Interviewer: The target is 4-carboxymuconolactone decarboxylase from Campylobacterales: MQTNNFILSGILASAMLVCFTQGADLAQELTKEAKEIKGDSRIFSGEVRVTMLFEKNAWRDFSGARVHFSPKARSAWHTHPAGQTLIVTQGVIYTGTKDGIVYKAEAGESIACPPNVDHWHGAGLESSGTHIALTQYDKDSNVVWGQKLSDEEYLQAIKQTEKRK

The starting binder is a nanobody, numbered sequentially along its chain: EVQLVESGGGLVQAGGSLRLSCAASGRTDSIYSMGWFRQAPGKERTFVARITWSSGSTYYADSVKGRFTISRDNAKNTVYLQMNSLKPEDTAIYYCAARDAAGIGDEYQYWGQGTQVTVSS

In silico complex, binder last:
């Protein structure tokens, strides 16, 4: 029995007005966008803007955020106990791991980081980038933050990547 | 900066009910979600319930599902915890907490001073 699309549907108020709202678990979720705010300087270097789109709930075991990096901006080193997928929506995003491998992803491309792999992501020296982050939880944790990426580490990673191109 | 003030704690008999409130003030426009944690004597602080500020989406610890209800009043910048069917093991200091979207993860940045809930048998 389809039970709850009738209670607040004002346009088709028929003999089915007696229908009832189901609990929050059954209703569609309207996630009003939280304000874009400055990223936490403890874990980001440079100008970073963050918009949380949604978080874990009773039926969704991952969170979503939109993150914009201005030129030279980047994250600290970190891991995701259940992995993370980035979808680049504007500009260019660089991501590197402790072994020194750095990927460059452009708008329309995606990068997935496996569980517990230490990595960073950010913009290039003269380019900005925006990505969506889809981050799965392992129980109640989806990220473990480490040390900030130093200016020297960042510059070496970007220069090596751009030299290859 | 966000300040959080809890109220509504007290002594109640097992099977009873209590309603906690948490009023937020300061830079409340940056809050993404608010929640409740509790700390029983001699134990670590544990999660109780969370509500997302804009969407009203809720999440509960297994130990309180069906007995506790978290809700919000955005006009008053206030979150409530309705606690029903209280048990002696619910005895704890209850803390209100809030997080903004500045960091990613499950870290809460703002904490109240706590309110005592005591459930007697």
């Amino acid at each position: 029995m389809q039970t709850n699309n009738f209670i607040l549907s004002g346009i088709l108020a028929s003999a089915m007005l007696v229908c009832f709202t189901q609990g929050a678990d059954l209703a569609q979720e309207l996630t009003k966008e939280a304000k874009e705010i400055k990223g936490d300087s403890r874990i980001f270097s440079g100008e970073v803007r963050v918009t949380m789109l949604f978080e874990k709930n009773a039926w969704r075991d991952f969170s979503g955020a939109r993150v914009h990096f201005s030129p030279k901006a980047r994250s600290a080193w970190h891991t995701h106990p259940a992995g993370q997928t980035l979808i680049v929506t504007q500009g260019v995003i660089y991501t590197g791991t402790k072994d020194g491998i750095v990927y460059k992803a452009e708008a329309g491309e995606s990068i997935a980081c496996p569980p517990n792999v230490d990595h960073w992501h950010g913009a290039g020296l003269e380019s900005s980038g925006t990505h969506i982050a889809l981050t799965q939880y392992d129980k109640d944790s989806n990220v473990v933050w480490g040390q900030k990426l130093s200016d020297e580490e960042y510059l070496q990673a970007i220069k090596q990547t751009e030299k290859r191109k | 900066e966000v300040q959080l003030v809890e109220s509504g704690g007290g002594l109640v008999q097992a099977g009873g009910s209590l309603r906690l409130s948490c009023a937020a003030s300061g830079r409340t426009d940056s809050i993404y979600s608010m929640g409740w944690f509790r700390q029983a004597p001699g134990k670590e602080r544990t999660f109780v319930a969370r509500i997302t500020w804009s969407s009203g989406s809720t999440y509960y610890a297994d130990s309180v599902k069906g007995r506790f209800t978290i809700s919000r009043d955005n006009a008053k910048n206030t979150v409530y915890l309705q606690m029903n069917s209280l048990k002696p093991e619910d005895t704890a200091i209850y803390y209100c907490a809030a997080r903004d979207a500045a960091g990613i993860g499950d870290e809460y940045q703002y904490w109240g001073q706590g309110t005592q809930v005591t459930v007697s048998s």

Designer: All structures and outcomes here come from comparing computed predictions, not from measurements.

Interviewer: Binder Y59 rests against target K56, N57 and A58, while G103 grazes target D40 and I43. Gain, loss or no change from Y59L with G103Y?

Designer: A large predicted gain, making this the reference, our running best. L59 keeps target N57 and A58, while Y103 meets target D40, I43 and W145. The ring probably fills space glycine left empty, though neither substitution is isolated.

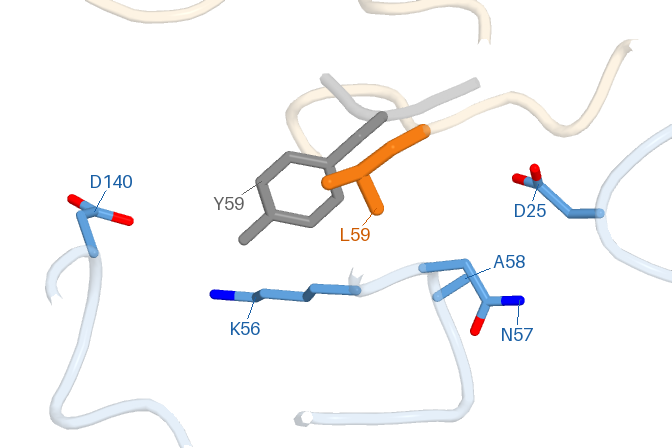
Y59L near target K56, N57 and A58, with the old side chain gray, the new orange and target residues blue. The close-ups each come from a single predicted structure, whose polar contacts are dashed; a bond that most other predictions lack is treated as absent in the text.

Interviewer: Binder L59 touches target N57 and A58, and G105 skims target N142 and V143. Which way do L59Y and G105P shift affinity?

Designer: Sharply downward, in the prediction, with no reliable placement. Tyrosine was accommodated before, so I suspect proline restricts the loop.

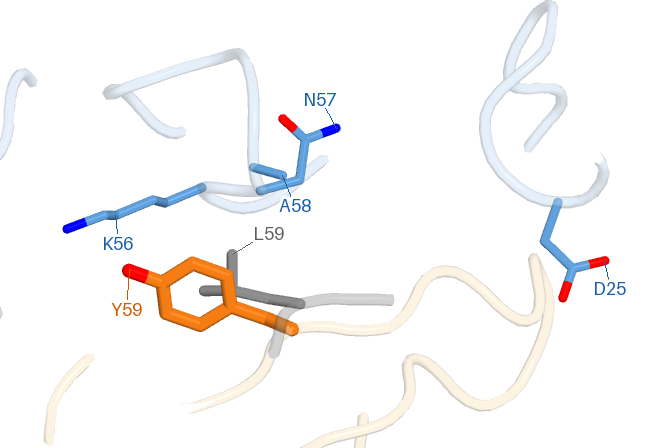
L59Y near target K56, N57 and A58.

Interviewer: Binder Y32 lies against target M52 and E55, and Y103 against target D40, I43 and W145. Do Y32G and Y103W strengthen or weaken the complex?

Designer: They greatly weaken the modelled complex, leaving its arrangement uncertain. Losing the Y32 ring may remove important support.

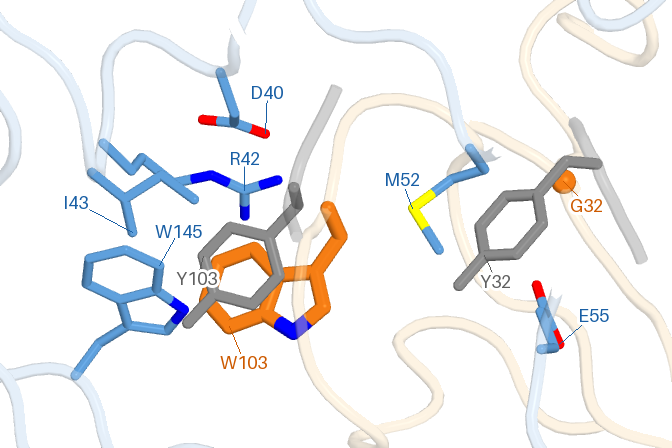
Y103W and Y32G near target D40, M52, E55 and W145.

Interviewer: Binder S55 touches target E29, and D106 hydrogen-bonds to target Y137. With S55N and D106A, does it hold on as well?

Designer: Yes, and better, by prediction. This becomes the reference. N55 hydrogen-bonds to target E29 and T31. A106 nestles against target Y137, S141 and N142, its backbone bonding to N142. Longer polar reach and less negative charge near target D140 may both help.

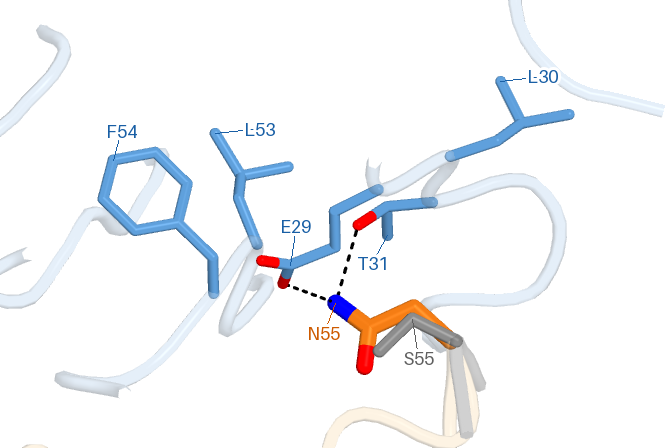
S55N near target E29 and T31.

Interviewer: Binder R50 forms a salt bridge with target E55, and N55 has those new bonds. If the reference acquires R50H and N55V, where does binding move?

Designer: Downward, the prediction says. H50 scarcely reaches target E55, which also loses bonds from binder S33 and T52. Valine keeps contact but cannot make asparagine's hydrogen bonds. Either loss could matter.

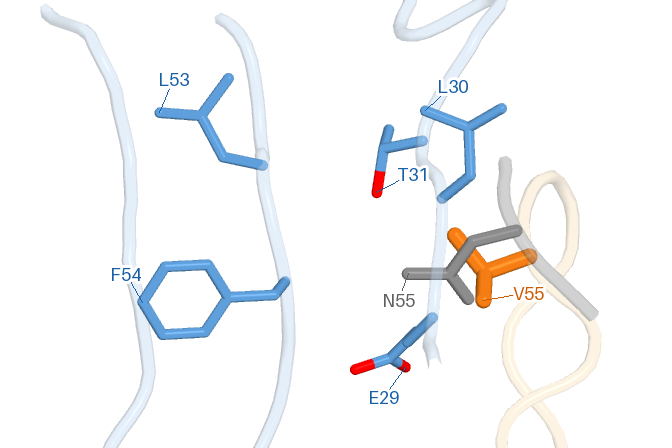
N55V near target E29 and T31.

Interviewer: Binder Y32 covers target M52 and E55, and S54 touches target E33 and A34. Would Y32R with S54R be a gain or a loss?

Designer: A large predicted loss. R54 bonds to target E33's backbone. R32 gains a salt bridge to target E55 while binder R50 loses its own, suggesting competition.

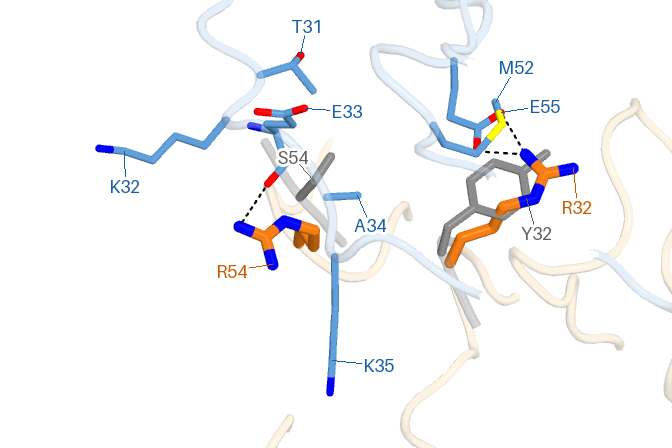
S54R and Y32R near target E33, A34, M52 and E55.

Interviewer: Binder S57 touches target E29, and A106 touches target Y137, S141 and N142. Gain, loss or no change from S57N with A106S?

Designer: Essentially no predicted change, so the reference stays. Asparagine adds a hydrogen bond to target E29, and serine to target D140 and N142. These may merely replace bonds to water.

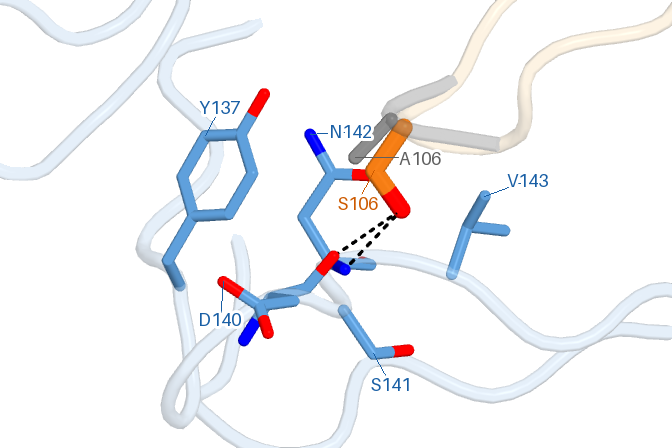
A106S near target Y137, D140 and N142.

Interviewer: Binder A101 touches target I37, and Y103 now hydrogen-bonds to target D40 and R42. Predict how A101T and Y103S shift affinity.

Designer: It is expected to drop steeply. T101 keeps target I37, but S103 has no lasting contact, so the missing ring is the likelier cause.

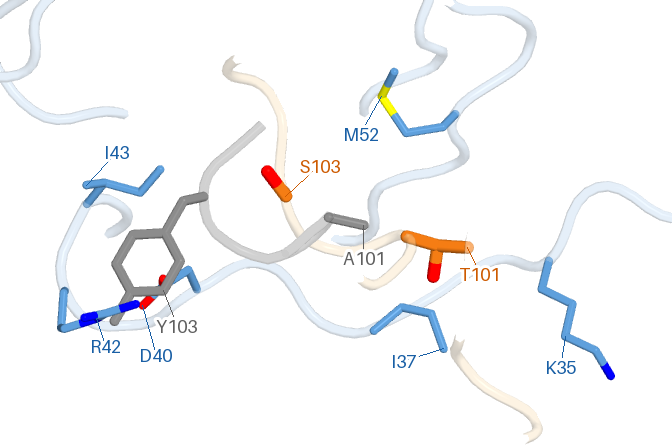
Y103S and A101T near target I37, D40 and R42.

Interviewer: Binder D29 only brushes target K35 and I37, while Y32 covers target M52 and E55. Do D29N and Y32R strengthen or weaken the complex?

Designer: They weaken it in the prediction. N29 stays peripheral. R32 again takes target E55's salt bridge from binder R50, supporting the competition idea.

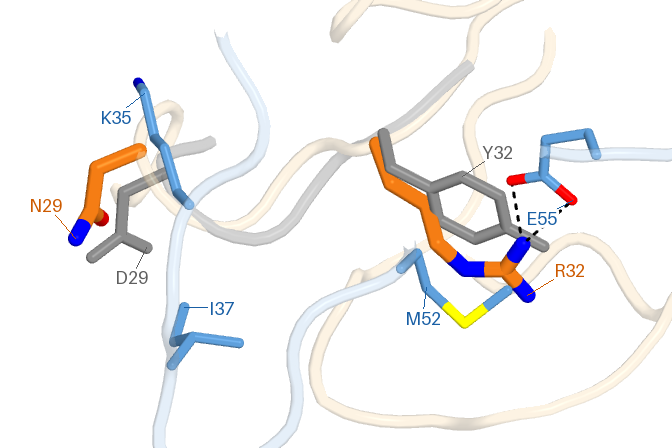
Y32R and D29N near target K35, I37, M52 and E55.

Interviewer: Binder A102 lies along target G39 and D40, and I104 sits among target F44, V50, M52, A65 and W145. Does the A102N, I104F variant hold on as well?

Designer: No, its predicted hold is far weaker. N102 keeps its neighbors, while F104 trades target M52 and A65 for V67. Binder Y103 and A106 lose some packing, so added bulk may displace the loop.

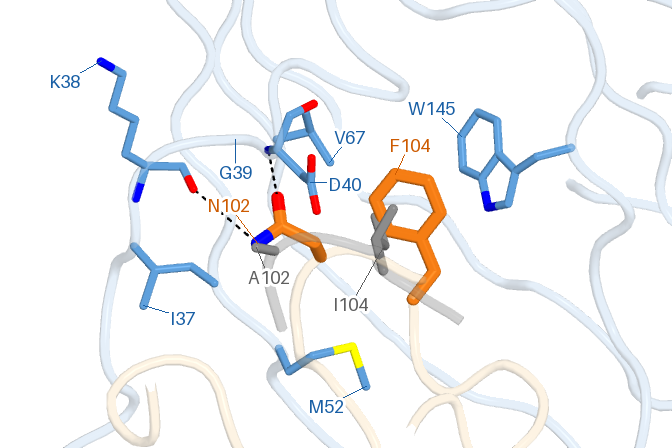
I104F and A102N near target G39, D40, V67 and W145.

Interviewer: Binder A101 meets target I37, and A106 meets target Y137, S141 and N142. If the reference acquires A101S and A106E, where does binding move?

Designer: Far downward, as computed. S101 makes only faint contact. E106 bonds to target Y137 but approaches target E55, probably causing repulsion.

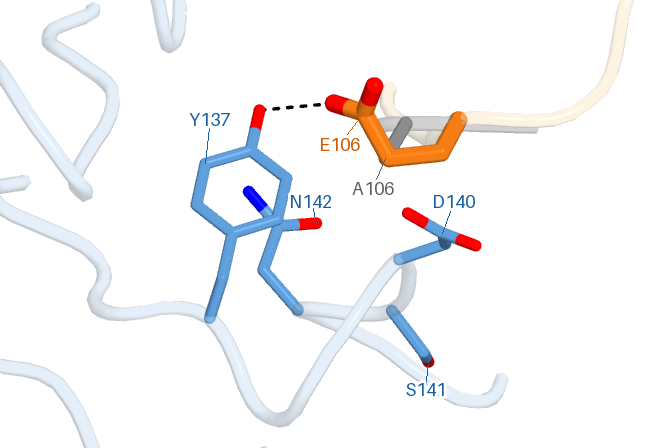
A106E near target Y137, D140, S141 and N142.

Interviewer: Binder Y103 bonds to target D40 and R42, and G105 skims target N142 and V143. Would Y103W with G105R be a gain or a loss?

Designer: A predicted loss. W103 lacks the bond to target R42, R105 hardly engages, and binder I104 loses target M52 and A65. The larger residues may unseat the loop.

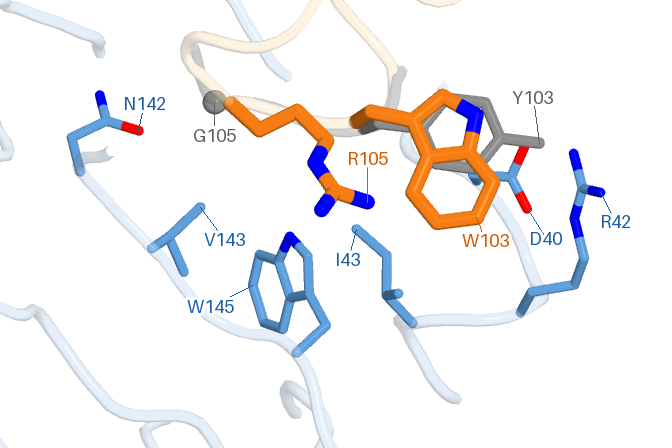
Y103W and G105R near target D40, R42, N142 and W145.

Interviewer: Binder D29 brushes target K35 and I37, and T58 brushes target D25 and N57. Gain, loss or no change from D29H with T58I?

Designer: Little predicted change, and the reference stays. H29 remains marginal and I58 finds no consistent partner, so both positions probably contribute little.

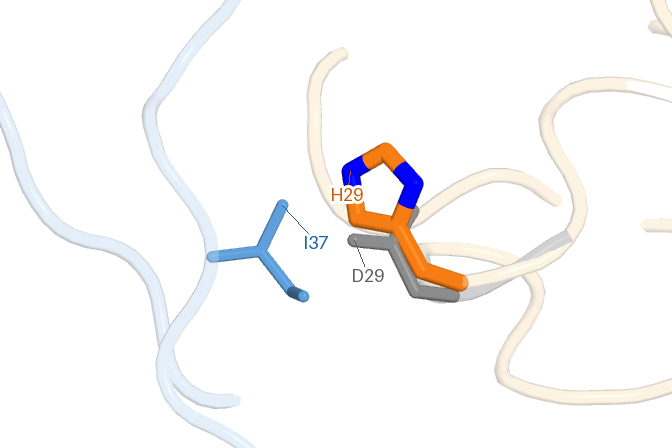
D29H near target I37.

Interviewer: Binder N55 bonds to target E29 and T31, and Y103 to target D40 and R42. Which way do N55L and Y103N shift affinity?

Designer: Predicted affinity falls sharply. This trial yields no trustworthy structure, but losing both the amide at 55 and the ring at 103 plausibly removes separate anchors.

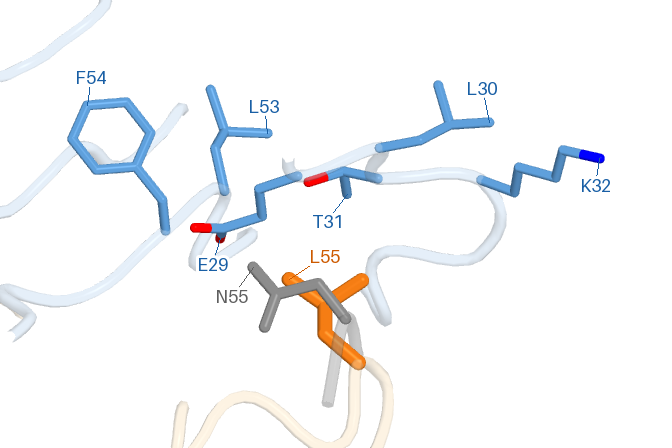
N55L near target E29 and T31.

Interviewer: Binder S54 touches target E33 and A34, and A106's backbone bonds to target N142. Do S54N and A106E strengthen or weaken the complex?

Designer: They weaken the modelled complex. N54 bonds to target M52's backbone. E106 bonds to target Y137 instead of N142, and binder Y103 loses its hydrogen bonds. Acid again seems unwelcome at 106.

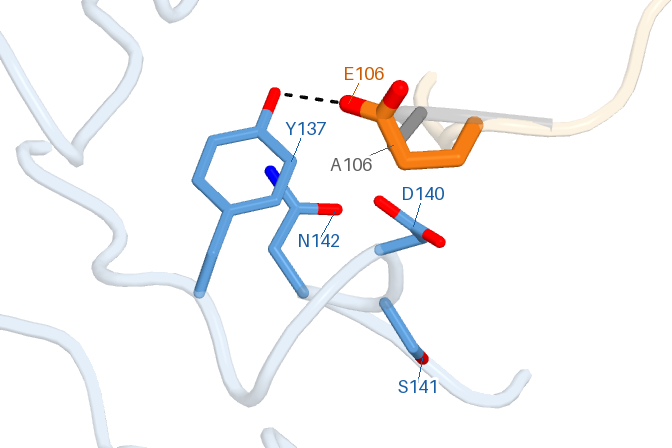
A106E near target Y137, D140, S141 and N142.

Interviewer: Binder W53 has no lasting contact, while I104 occupies the hydrophobic patch around target F44 and V50. With W53L and I104P, does it hold on as well?

Designer: Yes, the predicted hold improves, making this the reference. L53 grazes target E33. P104 keeps target F44 and V50, and its backbone bonds to target W145, although binder Y103 loses its hydrogen bonds. The contacts alone don't explain the gain; proline may stiffen a suitable loop shape.

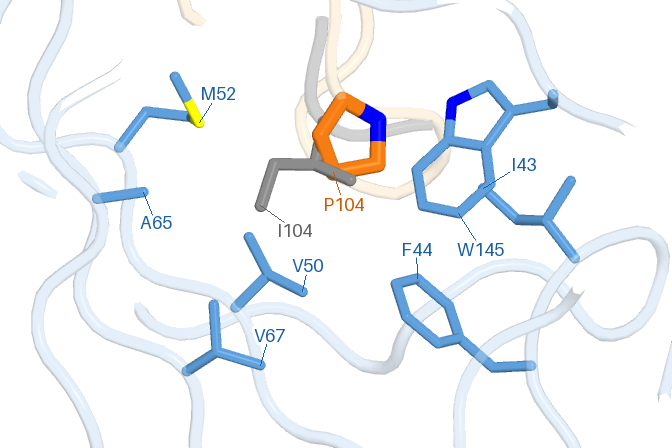
I104P near target F44, V50 and W145.

Interviewer: Which design is best overall?

Designer: The one carrying W53L, S55N, Y59L, G103Y, I104P and D106A, predicted to be far better than the start: EVQLVESGGGLVQAGGSLRLSCAASGRTDSIYSMGWFRQAPGKERTFVARITLSNGSTLYADSVKGRFTISRDNAKNTVYLQMNSLKPEDTAIYYCAARDAAYPGAEYQYWGQGTQVTVSS

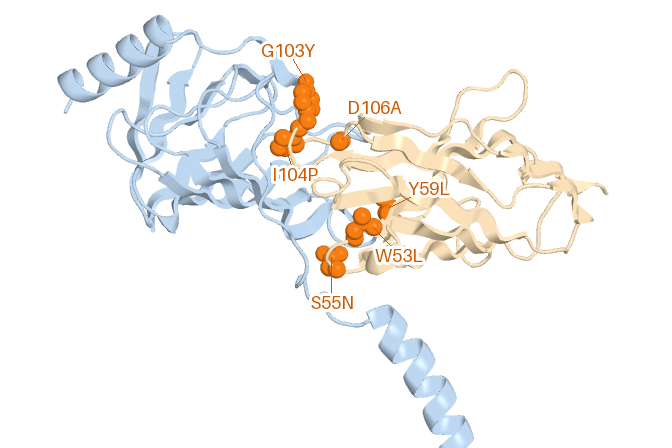
The final complex, with the target pale blue, the binder pale orange and side chains differing from the start as orange spheres.

Interviewer: What does this target want from a binder?

Designer: Substitutions came in pairs, so individual preferences are inferences. The predictions favor surrounding target E55 with binder Y32, S33, R50, T52 and R99, and offering target E29 and T31 an asparagine at binder 55.

In the binder's CDR3 loop, they favor alanines at 101 and 102, tyrosine at 103, a compact nonpolar residue such as proline at 104, glycine at 105, and a small uncharged residue at 106.

They disfavor a competing arginine at binder 32, greasy replacements at 55, losing either tyrosine ring, extra bulk at 104 or 105, and negative charge at 106.